Fitting a nanobody to a DUF2087 domain

The chemical problem at this site is one of mixed character. The target, a DUF2087 domain-containing protein from Actinomycetes, presents nonpolar helix surfaces bordered by charged side chains and loops. A binder has to cover the greasy parts without stranding polar groups away from water.

Target sequence: MEFGYADPQAEKVLRTFIQDGRLVRFPAKRGRRRILLEHIAACFEPGRRFPEKEVDVVLRAWCHGGETDYVTLRRYLVDEDLLSREHGQYWRTGGWVA

Starting nanobody (VHH): QVQLVETGGGLVQAGGSLRLSCATSGFLEGVILAGWYRQAPGKERELVASILIGRYASYADSVKGRFTISRDNAKNTISLEMNSLKPDDTAVYYCNIIFYEGNITWNWGQGTQVTVSS

Co-folded model of the target and the binder:
Amino acid sequence: MEFGYADPQAEKVLRTFIQDGRLVRFPAKRGRRRILLEHIAACFEPGRRFPEKEVDVVLRAWCHGGETDYVTLRRYLVDEDLLSREHGQYWRTGGWVA
Amino acid sequence: QVQLVETGGGLVQAGGSLRLSCATSGFLEGVILAGWYRQAPGKERELVASILIGRYASYADSVKGRFTISRDNAKNTISLEMNSLKPDDTAVYYCNIIFYEGNITWNWGQGTQVTVSS
């Protein structure tokens, strides 16, 4: 599967950790995990607010069948400043550059 | 720019079924995520169903077991099958598709009205 990223290392990370269109596991190294998280954060349009349950609908699709993986994924997105949250509402704060 | 056209809305009685379709001008192979949102009068737009390129779908709790999202790459369509419809499902339904063909774009249709009468 090709993701169309110009950076060959980013493309390699995504091909390794996204199989059959879903996240199969988290990268252990933070730099590689950041690349993956930026790709997933693209699902959240800048300028929109998302209730936590809508964020979770998207993330469960990525984690398909994973137990607590989508909660971990949500935490990583916030910890990496790709999403911000307040009172159960989420919005994009990083990752996307036009 | 990818163009999206929703069809299949209409008036239906409670307990009935509808199938919405979202036709795209782009090939679905470039899709990160597709979804259906709905917006009732006086309410915020809400995510109803989403599907990843690998066919893994997820749903809002209010529609689980009643709605099914699917994709047909040959026809370049994303569909929402809605069964056991309730008056609370009345809304304008919007298709949203995220492409990553060199750039990431967030694409919305104009919406299709679904009205469920009691």

All structures and binding outcomes here are computational predictions, not experimental measurements. Numbering runs sequentially along each chain, not by an antibody scheme. Every replacement is in the binder, and each step is compared with the current lead, initially the starting nanobody.

1. L52I and I98L swap two side chains for their isomers. Leu52 in CDR2 rests on the target's Ala61 and Trp62, and Ile98 in CDR3 on its Cys43. The variant ranks far lower and is dropped. It has no reliable pose, so the cause is uncertain, though branching may matter at one or both positions.

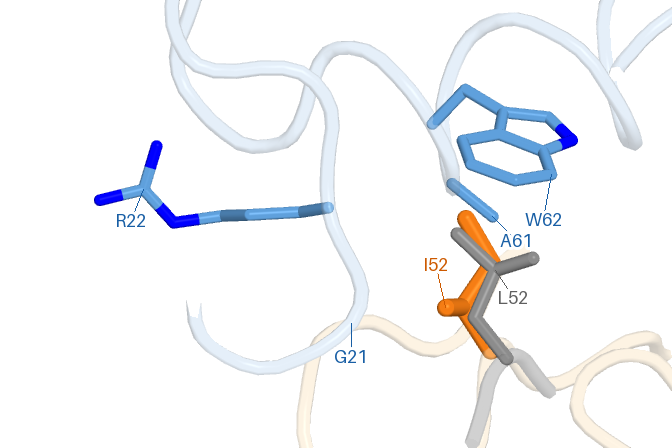
L52I laid onto the earlier pose near target Arg22, Ala61 and Trp62, with the old side chain gray, the new one orange and target residues blue. Dashes in these pictures mark polar contacts in a single prediction; the text follows the consensus of the predictions, so the two can differ.

2. I104P and W106Y alter CDR3. Ile104 touches the target's Ala42 and Trp96, while Trp106 hydrogen-bonds to the Ala42 backbone and lies against Ala42, Glu45 and Pro46. Predicted affinity rises sharply, making this the current lead. Pro104 and Tyr106 keep the same partners, so contacts do not explain the gain. Proline may stiffen the loop, or the smaller ring may fit better.

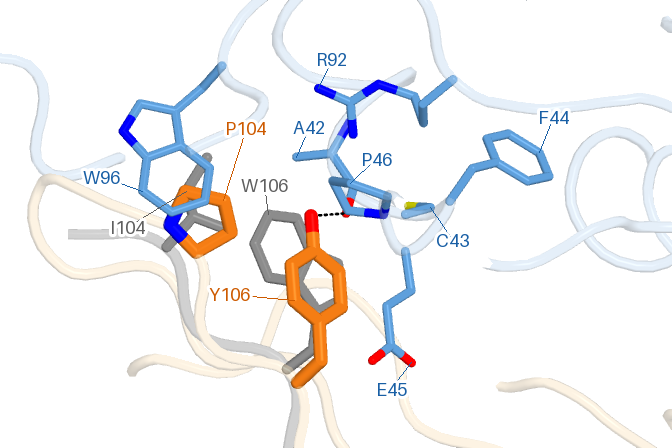
W106Y and I104P beside target Ala42, Glu45, Pro46 and Trp96.

3. I32D and Y56L involve CDR1 and CDR2. Ile32 sits against the target's His39, Cys43 and Trp62, and Tyr56 against its Asp20, Arg22 and His64. The pair is predicted to be severely damaging and is discarded. No dependable pose emerges, but a carboxylate in the largely nonpolar surroundings of position 32 is a plausible liability.

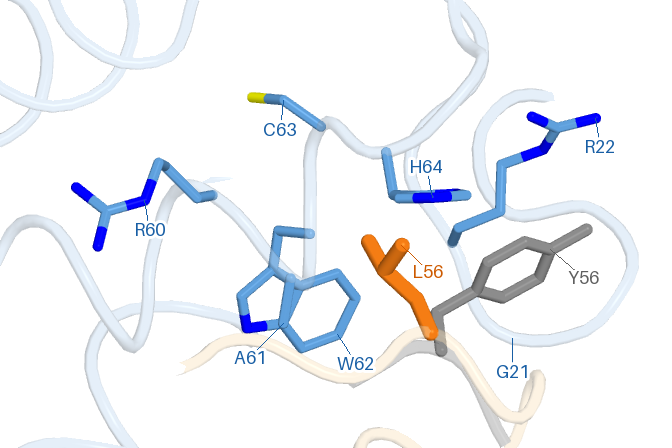
Y56L laid onto the earlier pose near target Arg22, Trp62 and His64.

4. I53T and Y56E make CDR2 more polar. Ile53 only grazes the target's Gly21, and Tyr56 covers its Asp20, Arg22 and His64. The replacements are predicted to be tolerated, and the current lead stays. Neither new residue holds a steady contact and the binder docks differently, which makes this weak evidence that the old contacts are dispensable.

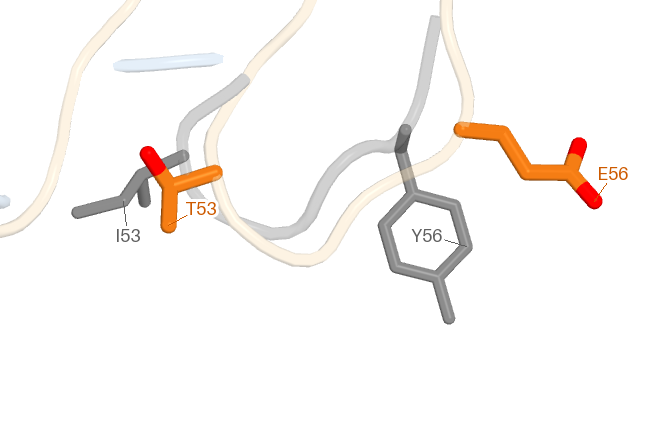
Y56E and I53T, with the old binder laid onto the new pose and no target residue close enough to draw.

5. I98M and Y106H return to CDR3, where Ile98 meets the target's Cys43 and Tyr106 spans its Ala42, Glu45 and Pro46. The calculation strongly disfavors the variant, and it is set aside. Met98 finds no stable partner, and His106 keeps the hydrogen bond to the Ala42 backbone but leaves Pro46. The pose shifts and Pro104 loses the target's Trp96, suggesting that a hydrogen bond alone cannot seat this loop.

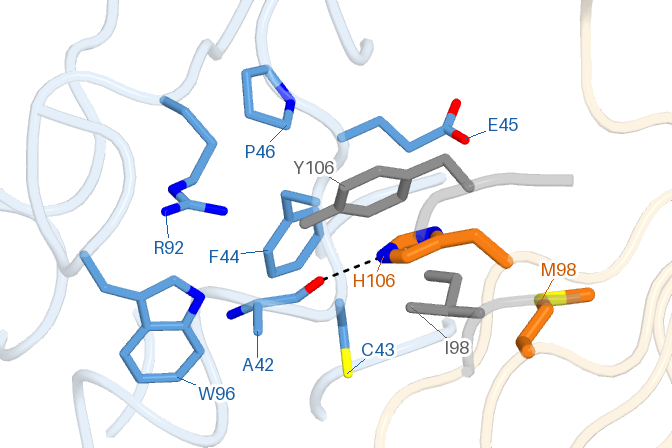
Y106H and I98M near target Ala42, Cys43, Glu45 and Pro46.

6. I53R and N103R add two positive charges. Ile53 brushes the target's Gly21, and Asn103 in CDR3 lies on its Trp96. This design ranks higher and becomes the current lead. Arg53 hydrogen-bonds to the backbone of target Glu2, Arg103 stays on Trp96, and Tyr106 gains a hydrogen bond to target Arg92. Either new bond could contribute, as could arginine's tendency to stack on aromatic faces.

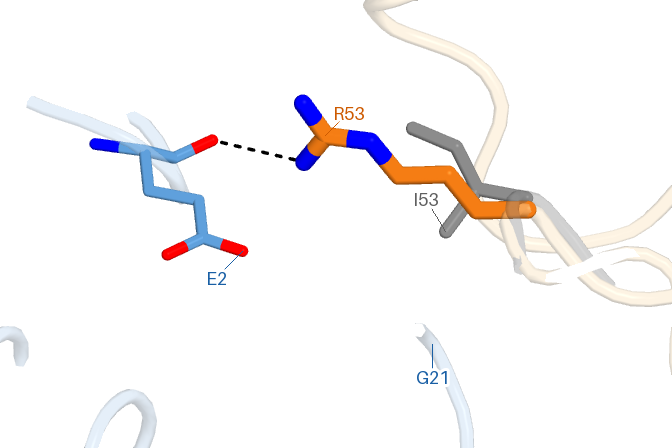
I53R with target Glu2 and Gly21.

7. R55G, Y100F and E101D come together. Arg55 in CDR2 and Glu101 in CDR3 have no lasting contacts, while Tyr100 touches the target's Tyr5. The set is predicted to be advantageous, and all three are carried forward. Phe100 reaches the target's His39 and Ala42 as well as Tyr5, Gly55 stays free, and Asp101 skims target Phe3 and Gly4. Binder Gly102 pairs backbone to backbone with Phe3, and framework Tyr37 hydrogen-bonds to target Arg48, although Arg53 loses its bond. Removing the hydroxyl may let the ring settle deeper, but its share is not isolated.

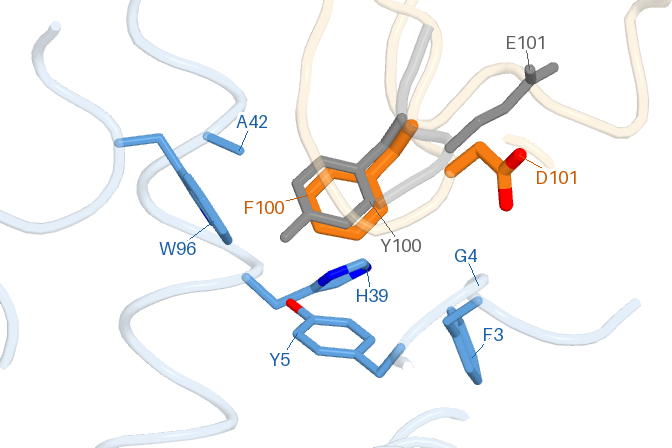
Y100F and E101D among target Phe3, Gly4, Tyr5, His39 and Ala42.

8. R103E and Y106L replace the arginine on the target's Trp96 and the tyrosine bonded to its Ala42 backbone and Arg92. Predicted affinity falls steeply, so neither is kept. Glu103 still touches Trp96, but Leu106 retains only target Glu45, and Ile32 loses part of its packing. Leucine cannot supply either hydrogen bond, a likely cost, and the charge reversal may add to it.

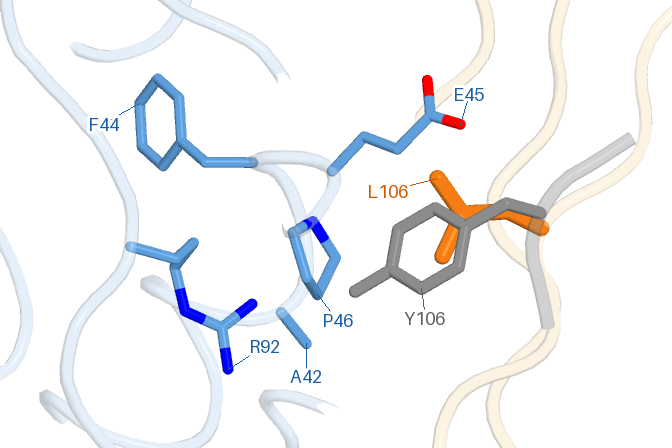
Y106L near target Ala42, Glu45, Pro46 and Arg92.

9. I32L, Y56K and D101A span all three CDRs. Ile32 contacts the target's His39, Cys43 and Trp62, Tyr56 its Asp20, Arg22 and His64, and Asp101 just reaches its Phe3 and Gly4. The combination is expected to reduce affinity and is rejected. In a shifted pose, Leu32 lies on target Ala61 and Trp62, Lys56 has no steady partner, and Ala101 meets Phe3. Both Leu32 and binder Leu33 are now off Cys43, which may outweigh the new packing.

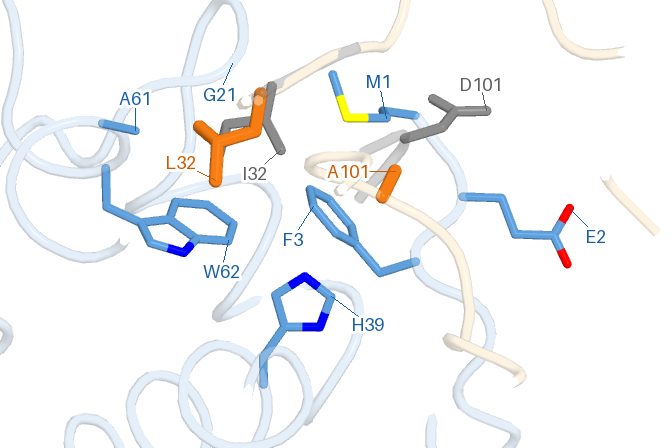
I32L and D101A near target Phe3, His39, Ala61 and Trp62, with the old binder laid onto the new pose.

10. L52Y and G102I both add bulk. Leu52 touches the target's Arg22, Ala61 and Trp62, and Gly102 makes the backbone bond with its Phe3. The result ranks much lower and is not retained. Tyr52 additionally reaches target Ile18 and Gly21, and Ile102 bonds to Gly4 instead and touches Ala6. However, Ile32 and Phe100 both lose target His39, and Ile32 also loses Trp62, so the larger residues seem to displace their neighbors.

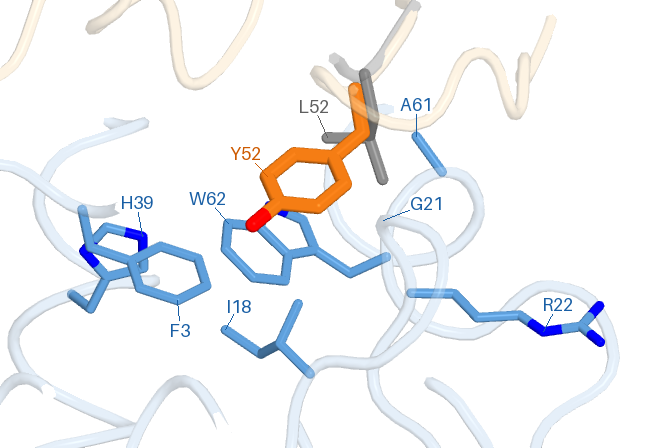
L52Y among target Ile18, Gly21, Arg22, Ala61 and Trp62.

11. I32P and I98A change two isoleucines that share the target's Cys43, with Ile32 also touching its His39 and Trp62. The pair is heavily disfavored by the calculation, leaving the current lead in place. Pro32 keeps His39 and Trp62, but neither it nor Ala98 holds Cys43. The shorter side chains probably leave this patch underfilled.

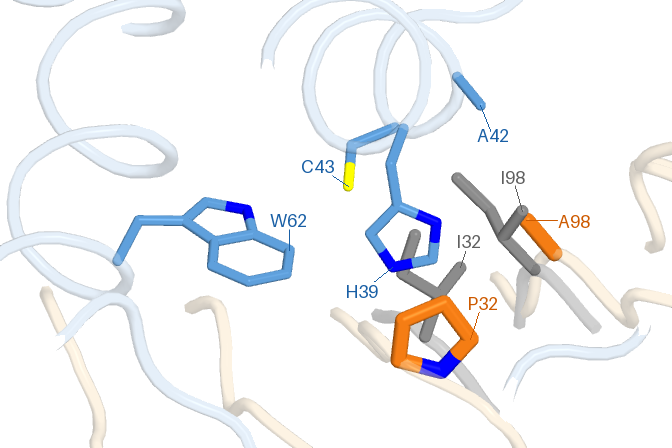
I32P and I98A around target His39, Ala42, Cys43 and Trp62.

12. L52A, Y56F and Y59G trim CDR2. Leu52 lies on the target's Arg22, Ala61 and Trp62, Tyr56 on its Asp20, Arg22 and His64, and Tyr59 bonds through its backbone to target Arg60. Predicted affinity is essentially unchanged, and the variant is not adopted. Ala52 keeps Ala61 and Trp62, Phe56 keeps Arg22 and His64, and Gly59 makes only glancing contact. Ile32 also loses His39 and Trp62 while gaining target Ala42, so the contacts do not readily explain the tolerance.

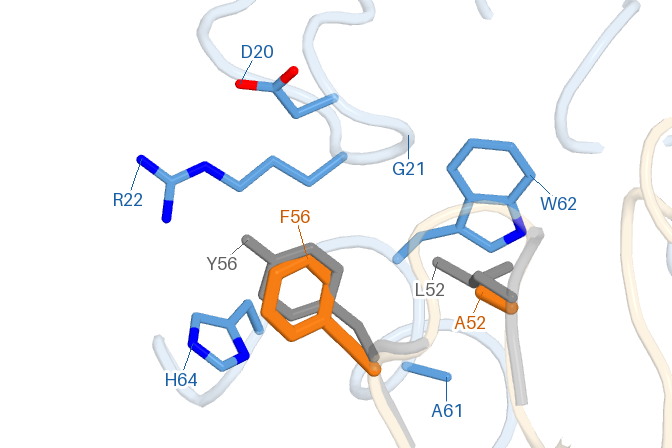
Y56F and L52A near target Asp20, Arg22, Ala61, Trp62 and His64.

13. I32S, L52F and S58Q affect Ile32 and Leu52, both on the target's Trp62, and Ser58 in CDR2, which hydrogen-bonds to its Arg60 and Val57 backbone. A large drop in predicted affinity rules the set out. Ser32 loses steady contact, Phe52 trades target Arg22 for Val58, and Gln58 packs without either hydrogen bond. Framework Leu47 also loses its backbone bond to target Glu54. These losses probably exceed what the added ring offers.

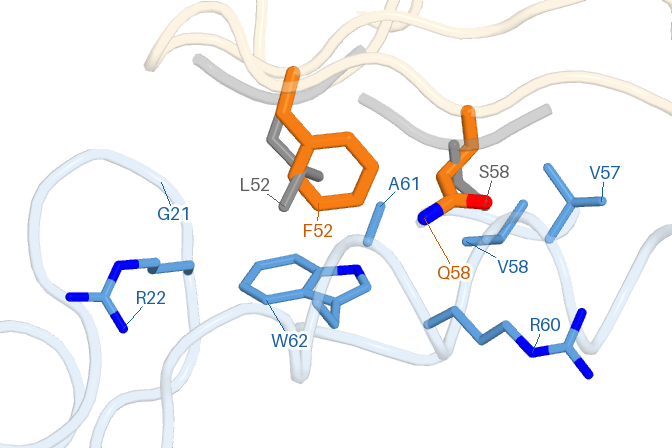
L52F and S58Q near target Val57, Val58, Arg60, Ala61 and Trp62.

14. F100Y and G102T add hydroxyl groups to CDR3. Phe100 contacts the target's Tyr5, His39 and Ala42, and Gly102 pairs with its Phe3. The variant ranks lower and goes no further. Tyr100 holds only Tyr5, as it did before step 7, while Thr102 loses the backbone bond. This fits a preference for an unsubstituted ring at 100, although threonine could also be distorting the loop.

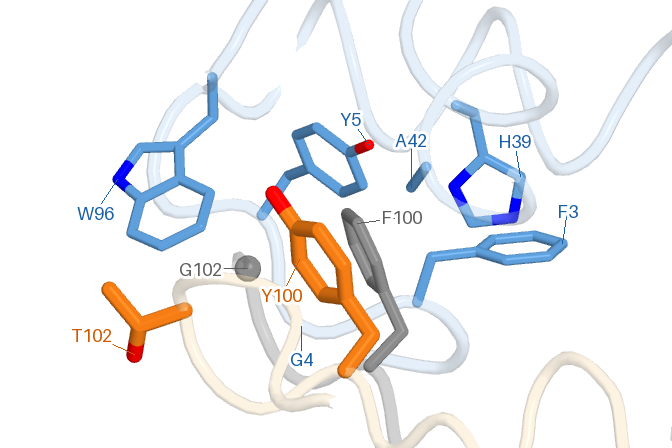
F100Y and G102T beside target Phe3, Gly4, Tyr5, His39 and Ala42.

15. Y56G and D101R remove the ring on the target's Asp20, Arg22 and His64 and reverse the charge beside its Phe3 and Gly4. The calculation is about neutral, so the current lead stands. Gly56 scarcely reaches target Ala61, and Arg101 hydrogen-bonds to the backbone of target Met1. Either Tyr56 contributes little or the new bond offsets its loss.

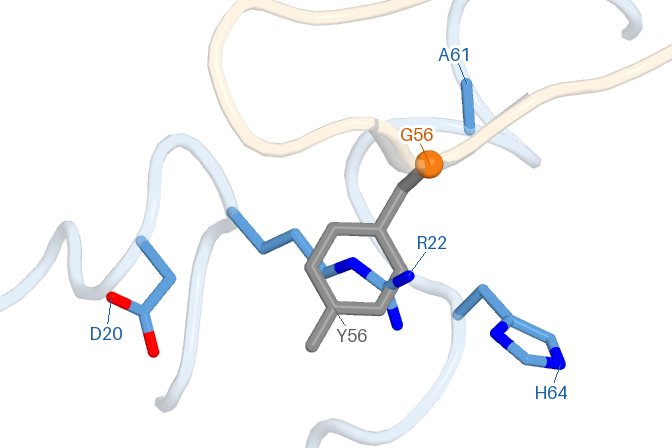
Y56G near target Asp20, Arg22, Ala61 and His64.

16. I32V, A57T and I98L concern the two isoleucines on the target's Cys43 and a CDR2 alanine that grazes its Ala61. The trio is predicted to be damaging and is left behind. Val32 loses Cys43, Leu98 touches both Cys43 and target Ala42, and Thr57 remains marginal. The hydrogen bonds from binder Tyr37 and Gly102 also vanish, suggesting that small changes in shape here can spread across the interface.

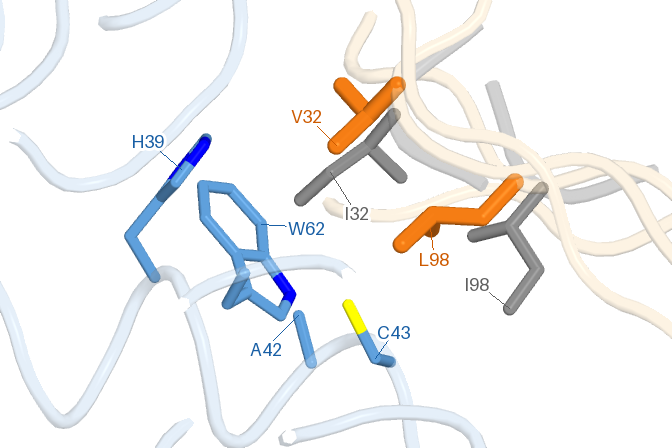
I32V and I98L around target His39, Ala42, Cys43 and Trp62.

17. L33F, Y56I and D101G are combined. Leu33 in CDR1 packs against the target's Cys43 and Val58, Tyr56 against its Asp20, Arg22 and His64, and Asp101 lies lightly on its Phe3 and Gly4. Predicted affinity falls, and the current lead holds. Phe33 keeps both partners, Ile56 touches target Ala61 and His64, and Gly101 skims Gly4. Neighboring Ile32 loses all three of its contacts, perhaps crowded out by the new ring.

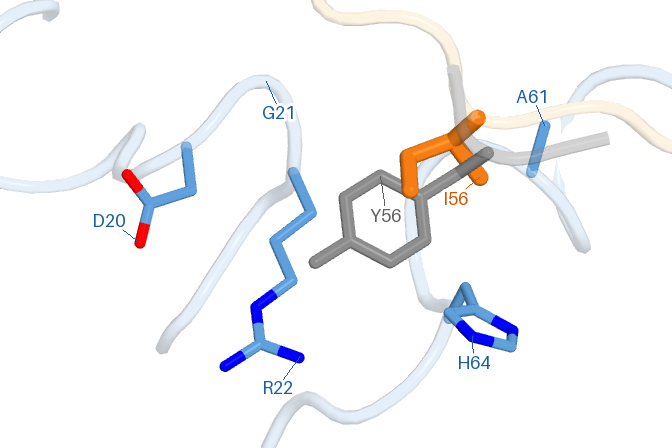
Y56I near target Asp20, Arg22, Ala61 and His64.

18. G30A and L33Q are both in CDR1, where Gly30 has no consistent contact and Leu33 meets the target's Cys43 and Val58. The design ranks about level and is not taken up. Ala30 stays free, and Gln33 keeps Cys43 but not Val58. Position 33 apparently accepts a polar side chain of roughly leucine's size.

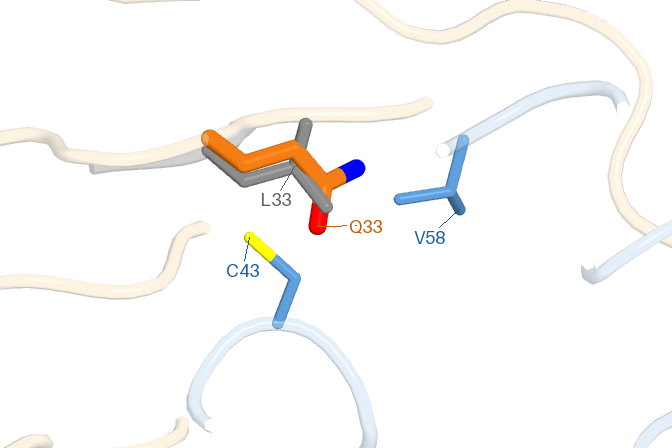
L33Q with target Cys43 and Val58.

The best design overall comes from step 7 and carries I53R, R55G, Y100F, E101D, N103R, I104P and W106Y. It ranks far higher than the start, with a confidently modelled interface.

Final sequence: QVQLVETGGGLVQAGGSLRLSCATSGFLEGVILAGWYRQAPGKERELVASILRGGYASYADSVKGRFTISRDNAKNTISLEMNSLKPDDTAVYYCNIIFFDGRPTYNWGQGTQVTVSS

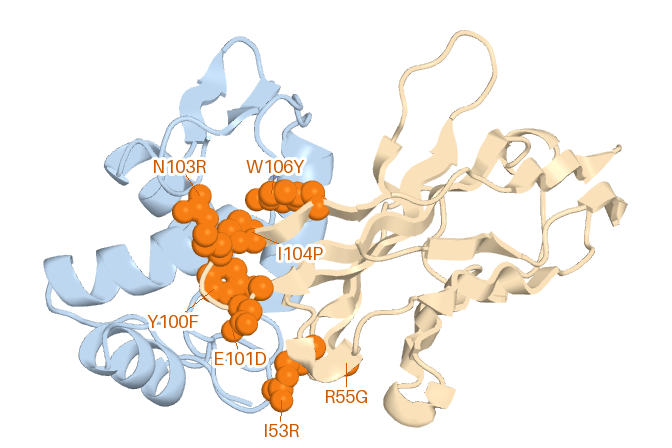
The final complex, with the target pale blue, the binder pale orange and side chains that differ from the start as orange spheres.

So what does this target want? Because the replacements come in groups, single-position preferences are inferences. The predictions favor close nonpolar packing over the target's His39, Ala42, Cys43 and Trp62, supplied by binder Ile32, Ile98 and Phe100. Every variant that replaces either isoleucine ranks lower, even with a near relative.

In the rest of CDR3, they favor Gly102 for backbone pairing with target Phe3, Arg103 and Pro104 against target Trp96, and Tyr106, which combines ring packing with hydrogen bonds to the target's Ala42 backbone and Arg92. Binder Tyr37, Leu47, Ser58 and Trp108 add modelled hydrogen bonds around this core. Positions 56 and 101 appear more permissive, though not every variant there is neutral.

The calculations argue against aromatic bulk at binder positions 33 and 52, where glutamine and alanine respectively are tolerated. They also discourage polar or shortened residues at 32, branched residues at 102, and histidine or leucine at 106. Extra contacts seem to offer little when they come at the cost of packing around the target's His39 and Cys43.